Engineer: The target is a bacterial protein-tyrosine-phosphatase: MKKIRHIIFFCTGNTCRSPMAEGIARKILAKRGVTDMKVESYGLLDLGSVPPAFPAQIACAAHGINISAHRSQKITRQAAEKADLILTMEHMHVDWLIENVSEKLARKAFLITEFGRSDHPAREEPMEIPDPVDEPQRSYNRVFKMLENEIERIISYLITEDKI

The starting design is a 75-residue minibinder: SLGERLEEILREFENRMEMLLRLFNAKMEELRRRLEEDGDEEARRMMEEAREELRGVVQDVVQKYARRFEEVLAQ

The predicted pose of the binder on its target:
């Protein structure tokens, strides 16, 4: 059974959703005593190494998570292929990775709301993590909570399945 | 003990507030510099917007920890 040692979170700009997810994952892993996990985040776009959106930083800080040092980065084939698991915010992100980066990503790239659920996930509610860009702080807080819930679930799943 | 749990809640609250204030102060210094040194008048609007967003988040954090404190006292 393959162990997971490197997780990438992926969204469009790498300024809102995936930096928050990265910070959340680091905090949860630390609380669980997992010390050998590499966690990174990347985006589809090259925005020129910018910090996370201020509301994303605020949402994280309210939960004791500091992401202010993060700088946006575009995914590379090398980074994606080295990762053990890639968790995306939207279905189109999975499709984009497979079509534009590497077909091999089909076996490691998943929508964050679908990965690690039972063999029979909820069928009538396709869920994506909404893009909070240009929305008020309340939208970033809601997205933070969605990500926190999914990442807690995923890390618990990985521990239970002896993958970390 | 009850006292140890209440102290932990307070310490956690103080750490959250300190982190929020440090982030806000850093942003305000950046925006003041853009307004005063670069003449970026949009920074004035961004400063007011940041103050309003911080106030809302601070109020939510305060209310969350007030509830946690009372729940521990009520057991």
């Amino acid at each position: 059974m393959k162990k997971i040692r490197h997780i990438i979170f992926f969204c469009t700009g790498n300024t809102c959703r995936s930096p928050m997810a990265e910070g959340i994952a680091r905090k949860i892993l630390a609380k669980r005593g997992v010390t050998d996990m590499k966690v990174e985040s990347y985006g589809l776009l090259d925005l020129g190494s910018v910090p996370p959106a201020f509301p994303a930083q605020i949402a994280c800080a309210a939960h004791g998570i500091n992401i202010s040092a993060h700088r946006s980065q575009k995914i590379t084939r090398q980074a994606a292929e080295k990762a053990d698991l890639i968790l995306t915010m939207e279905h189109m992100h999975v499709d984009w990775l497979i079509e534009n980066v590497s077909e091999k990503l089909a076996r490691k790239a998943f929508l964050i709301t679908e990965f690690g659920r039972s063999d029979h996930p909820a069928r009538e509610e396709p869920m994506e993590i909404p893009d909070p860009v240009d929305e008020p702080q309340r939208s970033y807080n809601r997205v933070f909570k969605m990500l926190e819930n999914e990442i807690e679930r995923i890390i618990s799943y990985l521990i239970t399945e002896d993958k970390i | 003990s009850l006292g140890e749990r209440l102290e932990e809640i307070l310490r956690e609250f103080e750490n959250r507030m300190e982190m929020l204030l440090r982030l806000f102060n850093a942003k305000m210094e950046e925006l003041r510099r853009r307004l005063e040194e670069d003449g970026d008048e949009e920074a004035r609007r961004m400063m007011e917007e940041a103050r309003e967003e911080l106030r809302g988040v601070v109020q939510d954090v305060v209310q969350k920890y007030a509830r946690r404190f009372e729940e521990v006292l009520a057991q």

Where do they meet?

Analyst: Two binder helices lie against a largely nonpolar patch around the target's F54, I58, A61 and A62, bordered by a loop containing G64 and N66 and a helix carrying Q137. Every structure and outcome here is a computer prediction of binding, not a measurement.

Engineer: The first round is E53D, in the binder's second helix, where the glutamate rests against the target's Q137.

Analyst: Predicted binding is greatly improved. D53 still touches Q137 and keeps the charge, so the shorter side chain may simply fit better. This becomes the parent sequence.

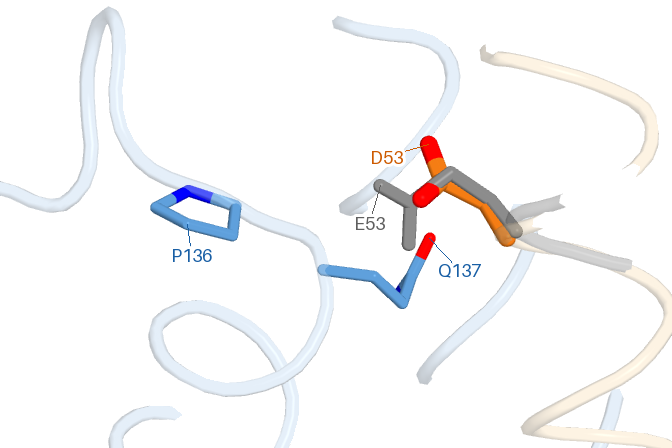
E53D beside the target's P136 and Q137, with the old side chain gray, the new one orange and target residues blue. Here and below, any dashes link polar atoms that lie close in one sampled model; only those that persist from model to model count as bonds in the text.

Engineer: What about M19L with L73A? M19, in the first helix, touches the target's A61, G64, I65 and N66; L73, in the second, has no lasting contact.

Analyst: The pair is expected to help greatly, and both are kept. L19 touches just A61 and N66, while A73 stays clear. Leucine's lower flexibility may matter, but neither swap can be credited separately.

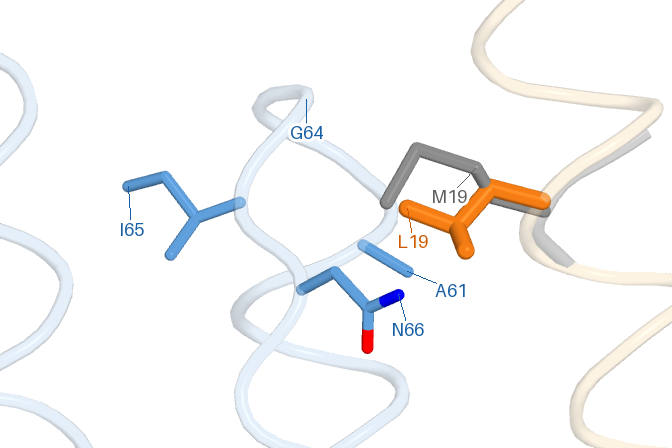
M19L with the target's A61, G64, I65 and N66.

Engineer: And L23T? In the parent sequence, this first-helix leucine leans on the target's Q57.

Analyst: Predicted binding is reduced, so leucine stays. T23 reaches the target's F54, Q57 and I58, and the binder's L19 and L20 gain contacts too. The extra contacts don't explain the loss; threonine's polarity and poorer helix-forming tendency might.

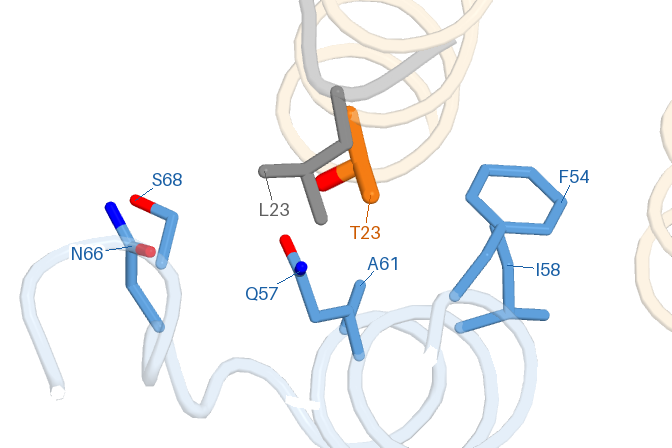
L23T among the target's F54, Q57, I58, A61, N66 and S68.

Engineer: One turn along, the binder's K27 lies against the target's F54. What does K27Q do?

Analyst: It is expected to hurt badly and is dropped. Q27 still meets F54, and the binder's D53 gains a hydrogen bond to the target's Q137 backbone. However, the binder's A50 loses F54 and its V57 loses Q137, suggesting disturbed packing along the second helix.

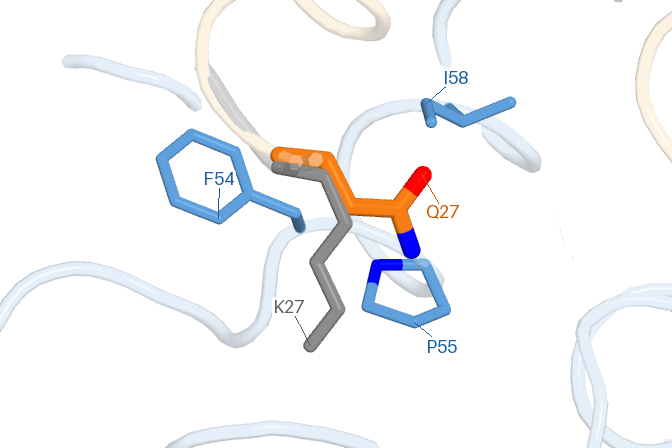
K27Q near the target's F54, P55 and I58, with the old binder overlaid on the new pose.

Engineer: Next is L31F, at a first-helix position with no steady hold on the target.

Analyst: Predicted binding is sharply reduced, and L31 remains. F31 has no steady contact either, so the interface offers no explanation. The ring might disrupt the binder's own packing.

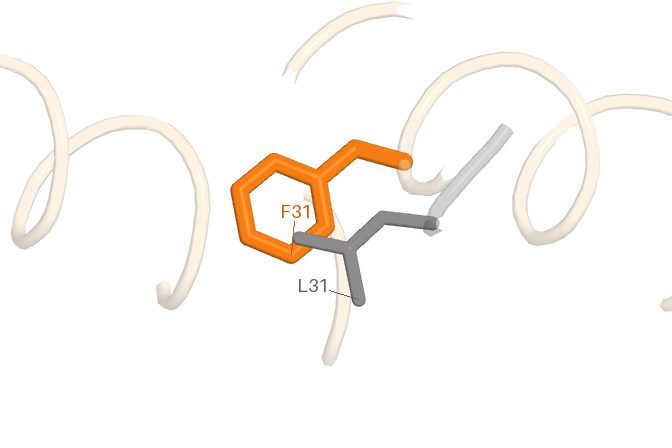
L31F, with no target residue close enough to show.

Engineer: How about D53I, replacing the aspartate beside the target's Q137?

Analyst: Predicted binding is essentially unchanged, so D53 stays. Isoleucine keeps Q137 and adds the target's F54 and I58. A negative charge seems dispensable here, perhaps because nonpolar packing can substitute.

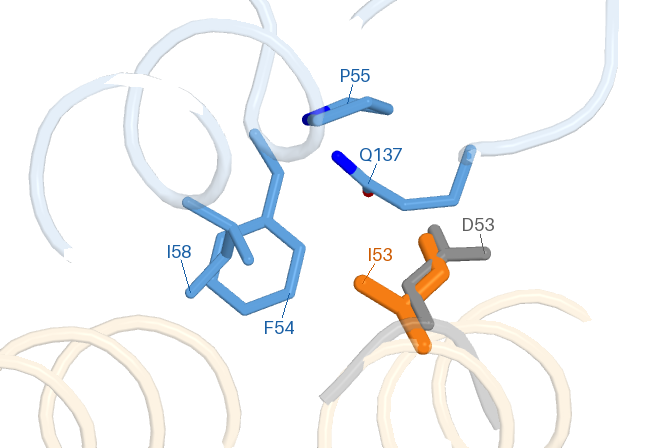
D53I with the target's F54, P55, I58 and Q137.

Engineer: The second helix's V61 sits against the target's A62. What happens with V61Y?

Analyst: That is expected to hurt severely, and valine is retained. No reliable bound arrangement emerges, possibly because tyrosine is too large for this spot.

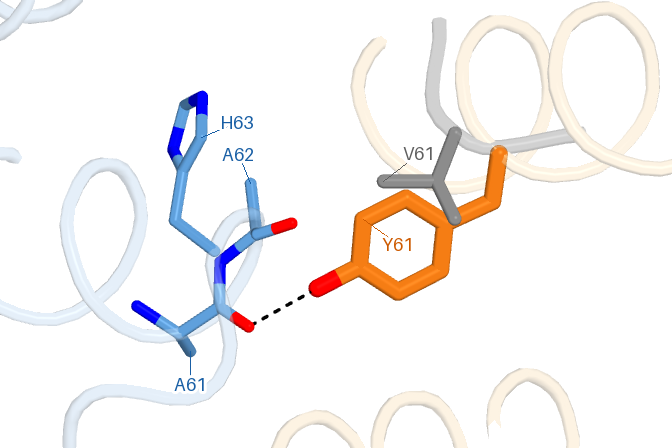
V61Y near the target's A61, A62 and H63.

Engineer: Now take A26Q together with K27Q. The binder's A26 has no steady contact, and its K27 touches the target's F54.

Analyst: Predicted binding is about the same, and neither is adopted. Q27 holds on to F54, while Q26 grazes the target's S68. Since K27Q alone is so costly, Q26 appears to compensate, though that faint contact hardly explains how.

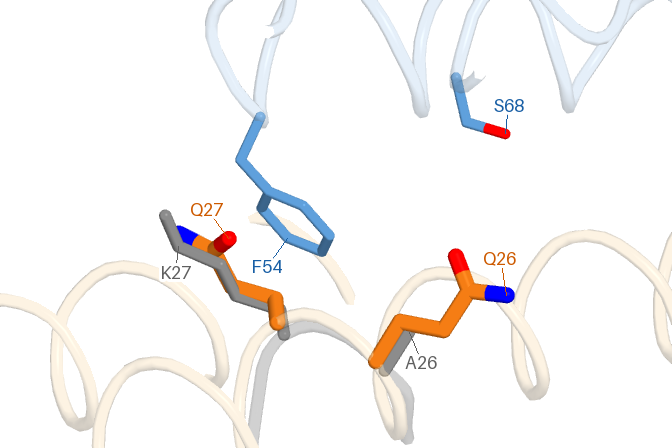
A26Q and K27Q beside the target's F54 and S68.

Engineer: What does L23F make of the leucine's contact with the target's Q57?

Analyst: Predicted binding is heavily reduced, and the swap is discarded. The binder has no dependable placement, which suggests the rigid ring cannot fit where leucine does.

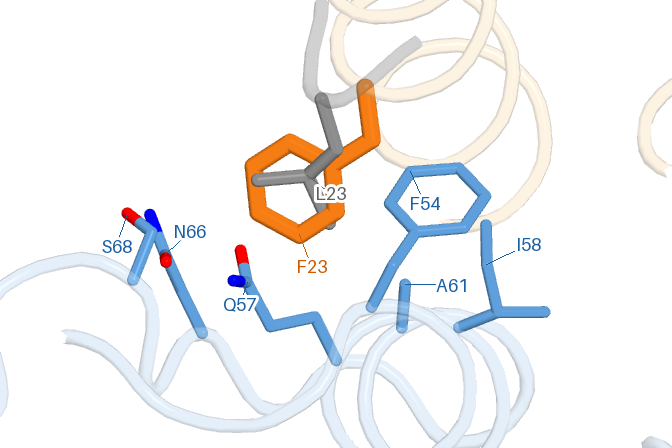
L23F amid the target's F54, Q57, I58, A61, N66 and S68.

Engineer: And L23W, replacing that same leucine next to the target's Q57?

Analyst: Tryptophan is expected to hurt greatly too, again leaving the pose uncertain. L23 stays. With threonine also behind, the position seems to prefer a medium-sized aliphatic side chain.

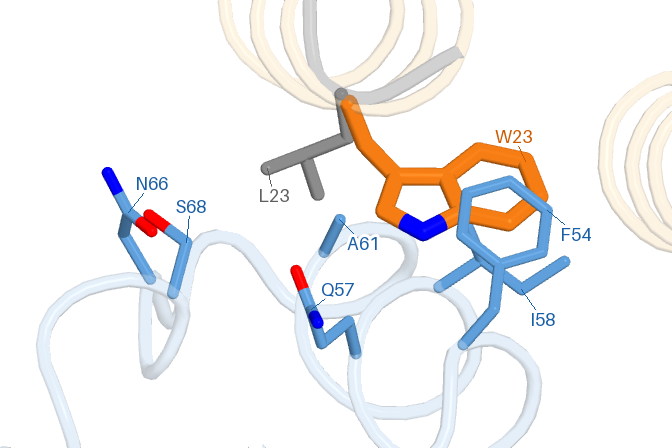
L23W overlaid on the parent's pose, with the target's F54, Q57, I58, A61, N66 and S68.

Engineer: V58K changes a second-helix valine that makes no lasting target contact. How does it fare?

Analyst: It leaves predicted binding roughly unchanged and isn't carried forward. K58 also stays off the target, which probably explains why the charge is tolerated.

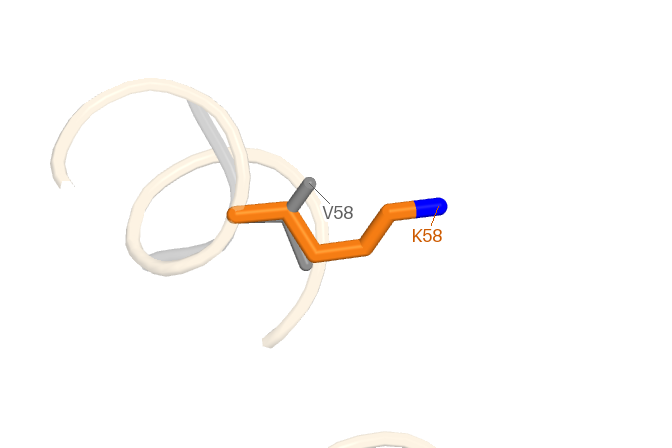
V58K, with no target residue near enough to draw.

Engineer: Consider A50E with D53A, both in the second helix. A50 touches the target's F54, and D53 its Q137.

Analyst: Together they are expected to hurt considerably, so both are left out. Each new residue keeps its predecessor's partner. Glutamate may sit poorly against the aromatic ring, or alanine may offer Q137 too little; this round cannot separate them.

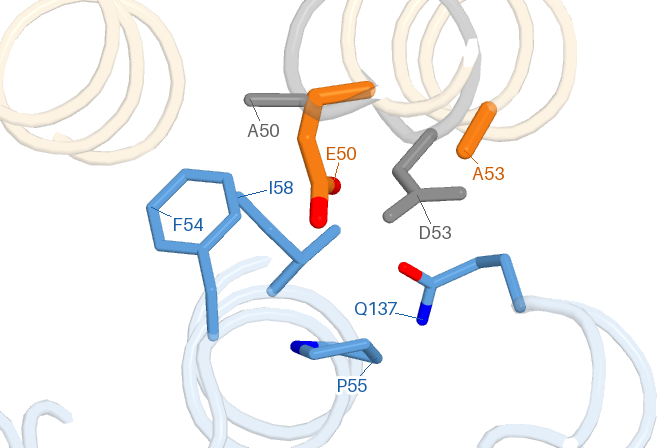
A50E and D53A with the target's F54, P55, I58 and Q137.

Engineer: What if L23T and A26Q are combined? L23 meets the target's Q57, and A26 has no regular partner.

Analyst: Predicted binding is strongly reduced, and the parent sequence stands. T23 again touches the target's F54, Q57 and I58, while Q26 brushes S68. Whatever Q26 offers alongside K27Q, it doesn't rescue threonine.

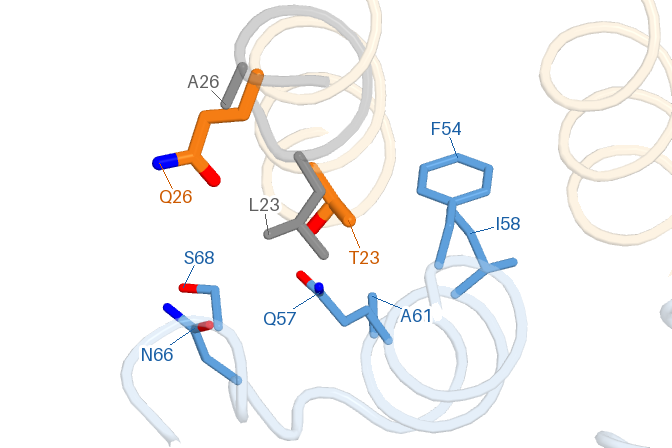
L23T and A26Q among the target's F54, Q57, I58, A61, N66 and S68.

Engineer: The binder's F24 and A50 both touch the target's F54, from different helices. What about F24E with A50G?

Analyst: A large reduction in predicted binding rules the pair out. The pose shifts: E24 only skims the target's I58, G50 loses steady contact, and the binder's V57 lets go of I58 and Q137. Stripping nonpolar cover from F54 is a plausible cause, though either swap could be responsible.

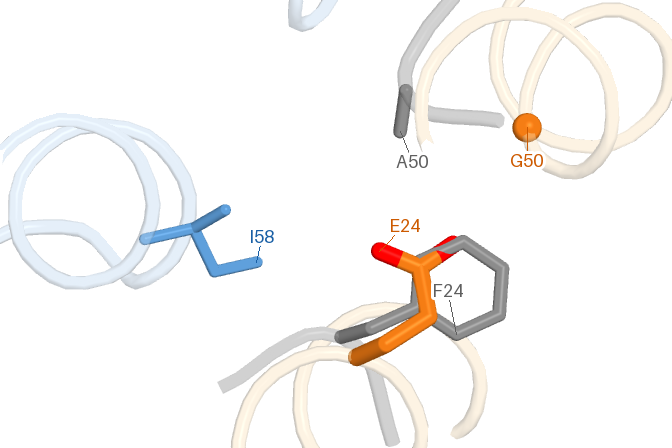
F24E and A50G near the target's I58, with the old binder overlaid on the new pose.

Engineer: Then V61H, at the valine facing the target's A62?

Analyst: Histidine is expected to hurt a great deal, so V61 remains. H61 scarcely reaches A62, and the binder's R16 loses its hydrogen bond to that residue's backbone. As with tyrosine, a ring with polar atoms seems ill suited to this methyl group.

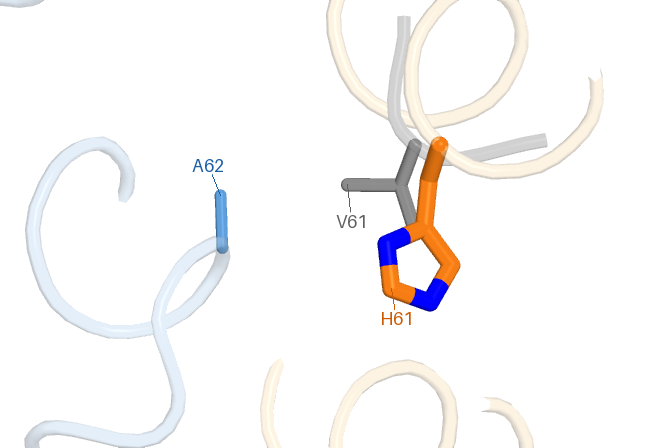
V61H beside the target's A62.

Engineer: The first helix's L20 lies on the target's I58 and A61. What comes of L20N?

Analyst: Predicted binding is drastically reduced, and leucine is kept. No trustworthy pose is found. Asparagine's amide probably lacks hydrogen-bond partners among these nonpolar side chains.

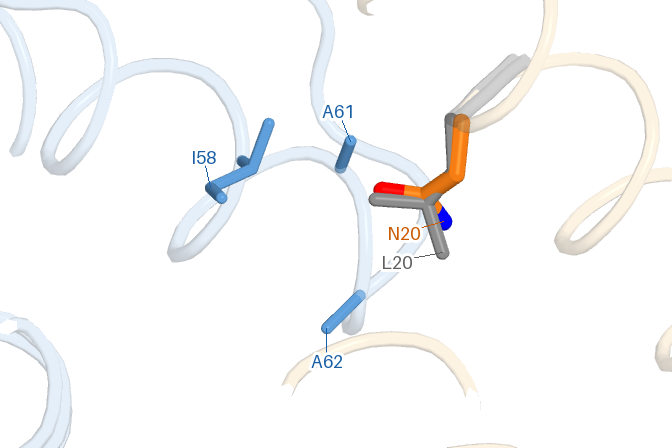
L20N overlaid on the parent's pose, with the target's I58, A61 and A62.

Engineer: And G56E? This second-helix glycine has no steady contact with the target.

Analyst: Predicted binding is improved, and the swap joins the parent sequence. E56 packs against the target's Q137 and R138, forming a salt bridge with R138 and a hydrogen bond to its backbone. Those links likely account for the gain, and replacing glycine may also steady the helix.

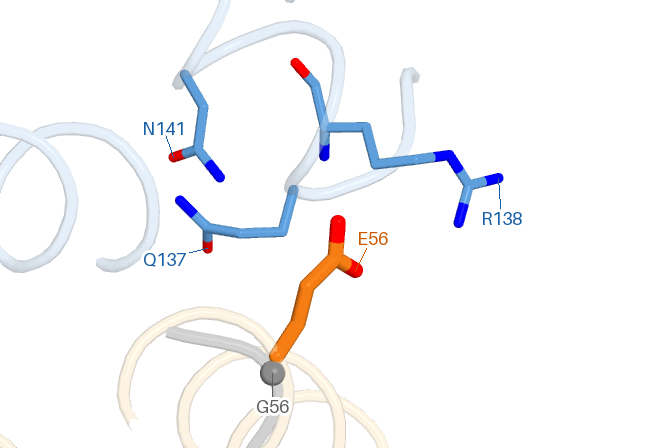
G56E with the target's Q137, R138 and N141.

Engineer: Which design comes out best overall?

Analyst: The one carrying M19L, E53D, G56E and L73A: SLGERLEEILREFENRMELLLRLFNAKMEELRRRLEEDGDEEARRMMEEAREDLREVVQDVVQKYARRFEEVAAQ

Its predicted binding is greatly improved over the start, and its interface is modelled with confidence.

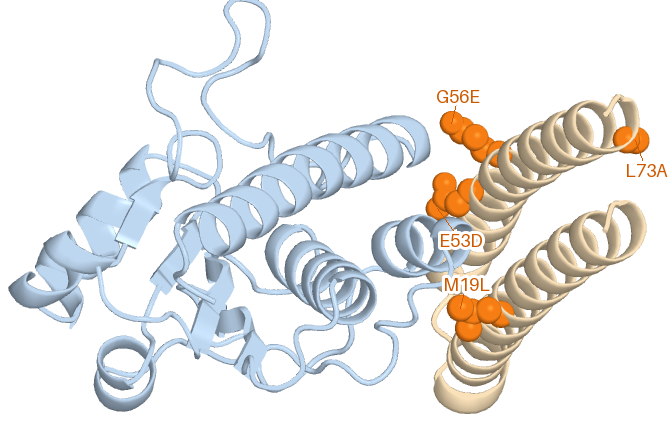
The final complex, with the target pale blue, the binder pale orange and side chains changed from the start as orange spheres.

Engineer: So what does this target want from a binder?

Analyst: The predictions favor a nonpolar center, with the binder's L19, L20, L23, V57 and V61 covering the target's Q57, I58, A61 and A62. The binder's F24, K27 and A50 surround the target's F54. At the edges, the binder's R16 hydrogen-bonds to the target's A62 backbone, aspartate or isoleucine at 53 suits the target's Q137, and glutamate at 56 pairs with its R138.

They disfavor rings at binder positions 23 and 61, small polar residues at 20 and 23, K27Q alone, and the tested pairs that put glutamate at 24 or 50. Even away from the interface, phenylalanine at 31 is expected to hurt, and more contacts do not by themselves mean better predicted binding.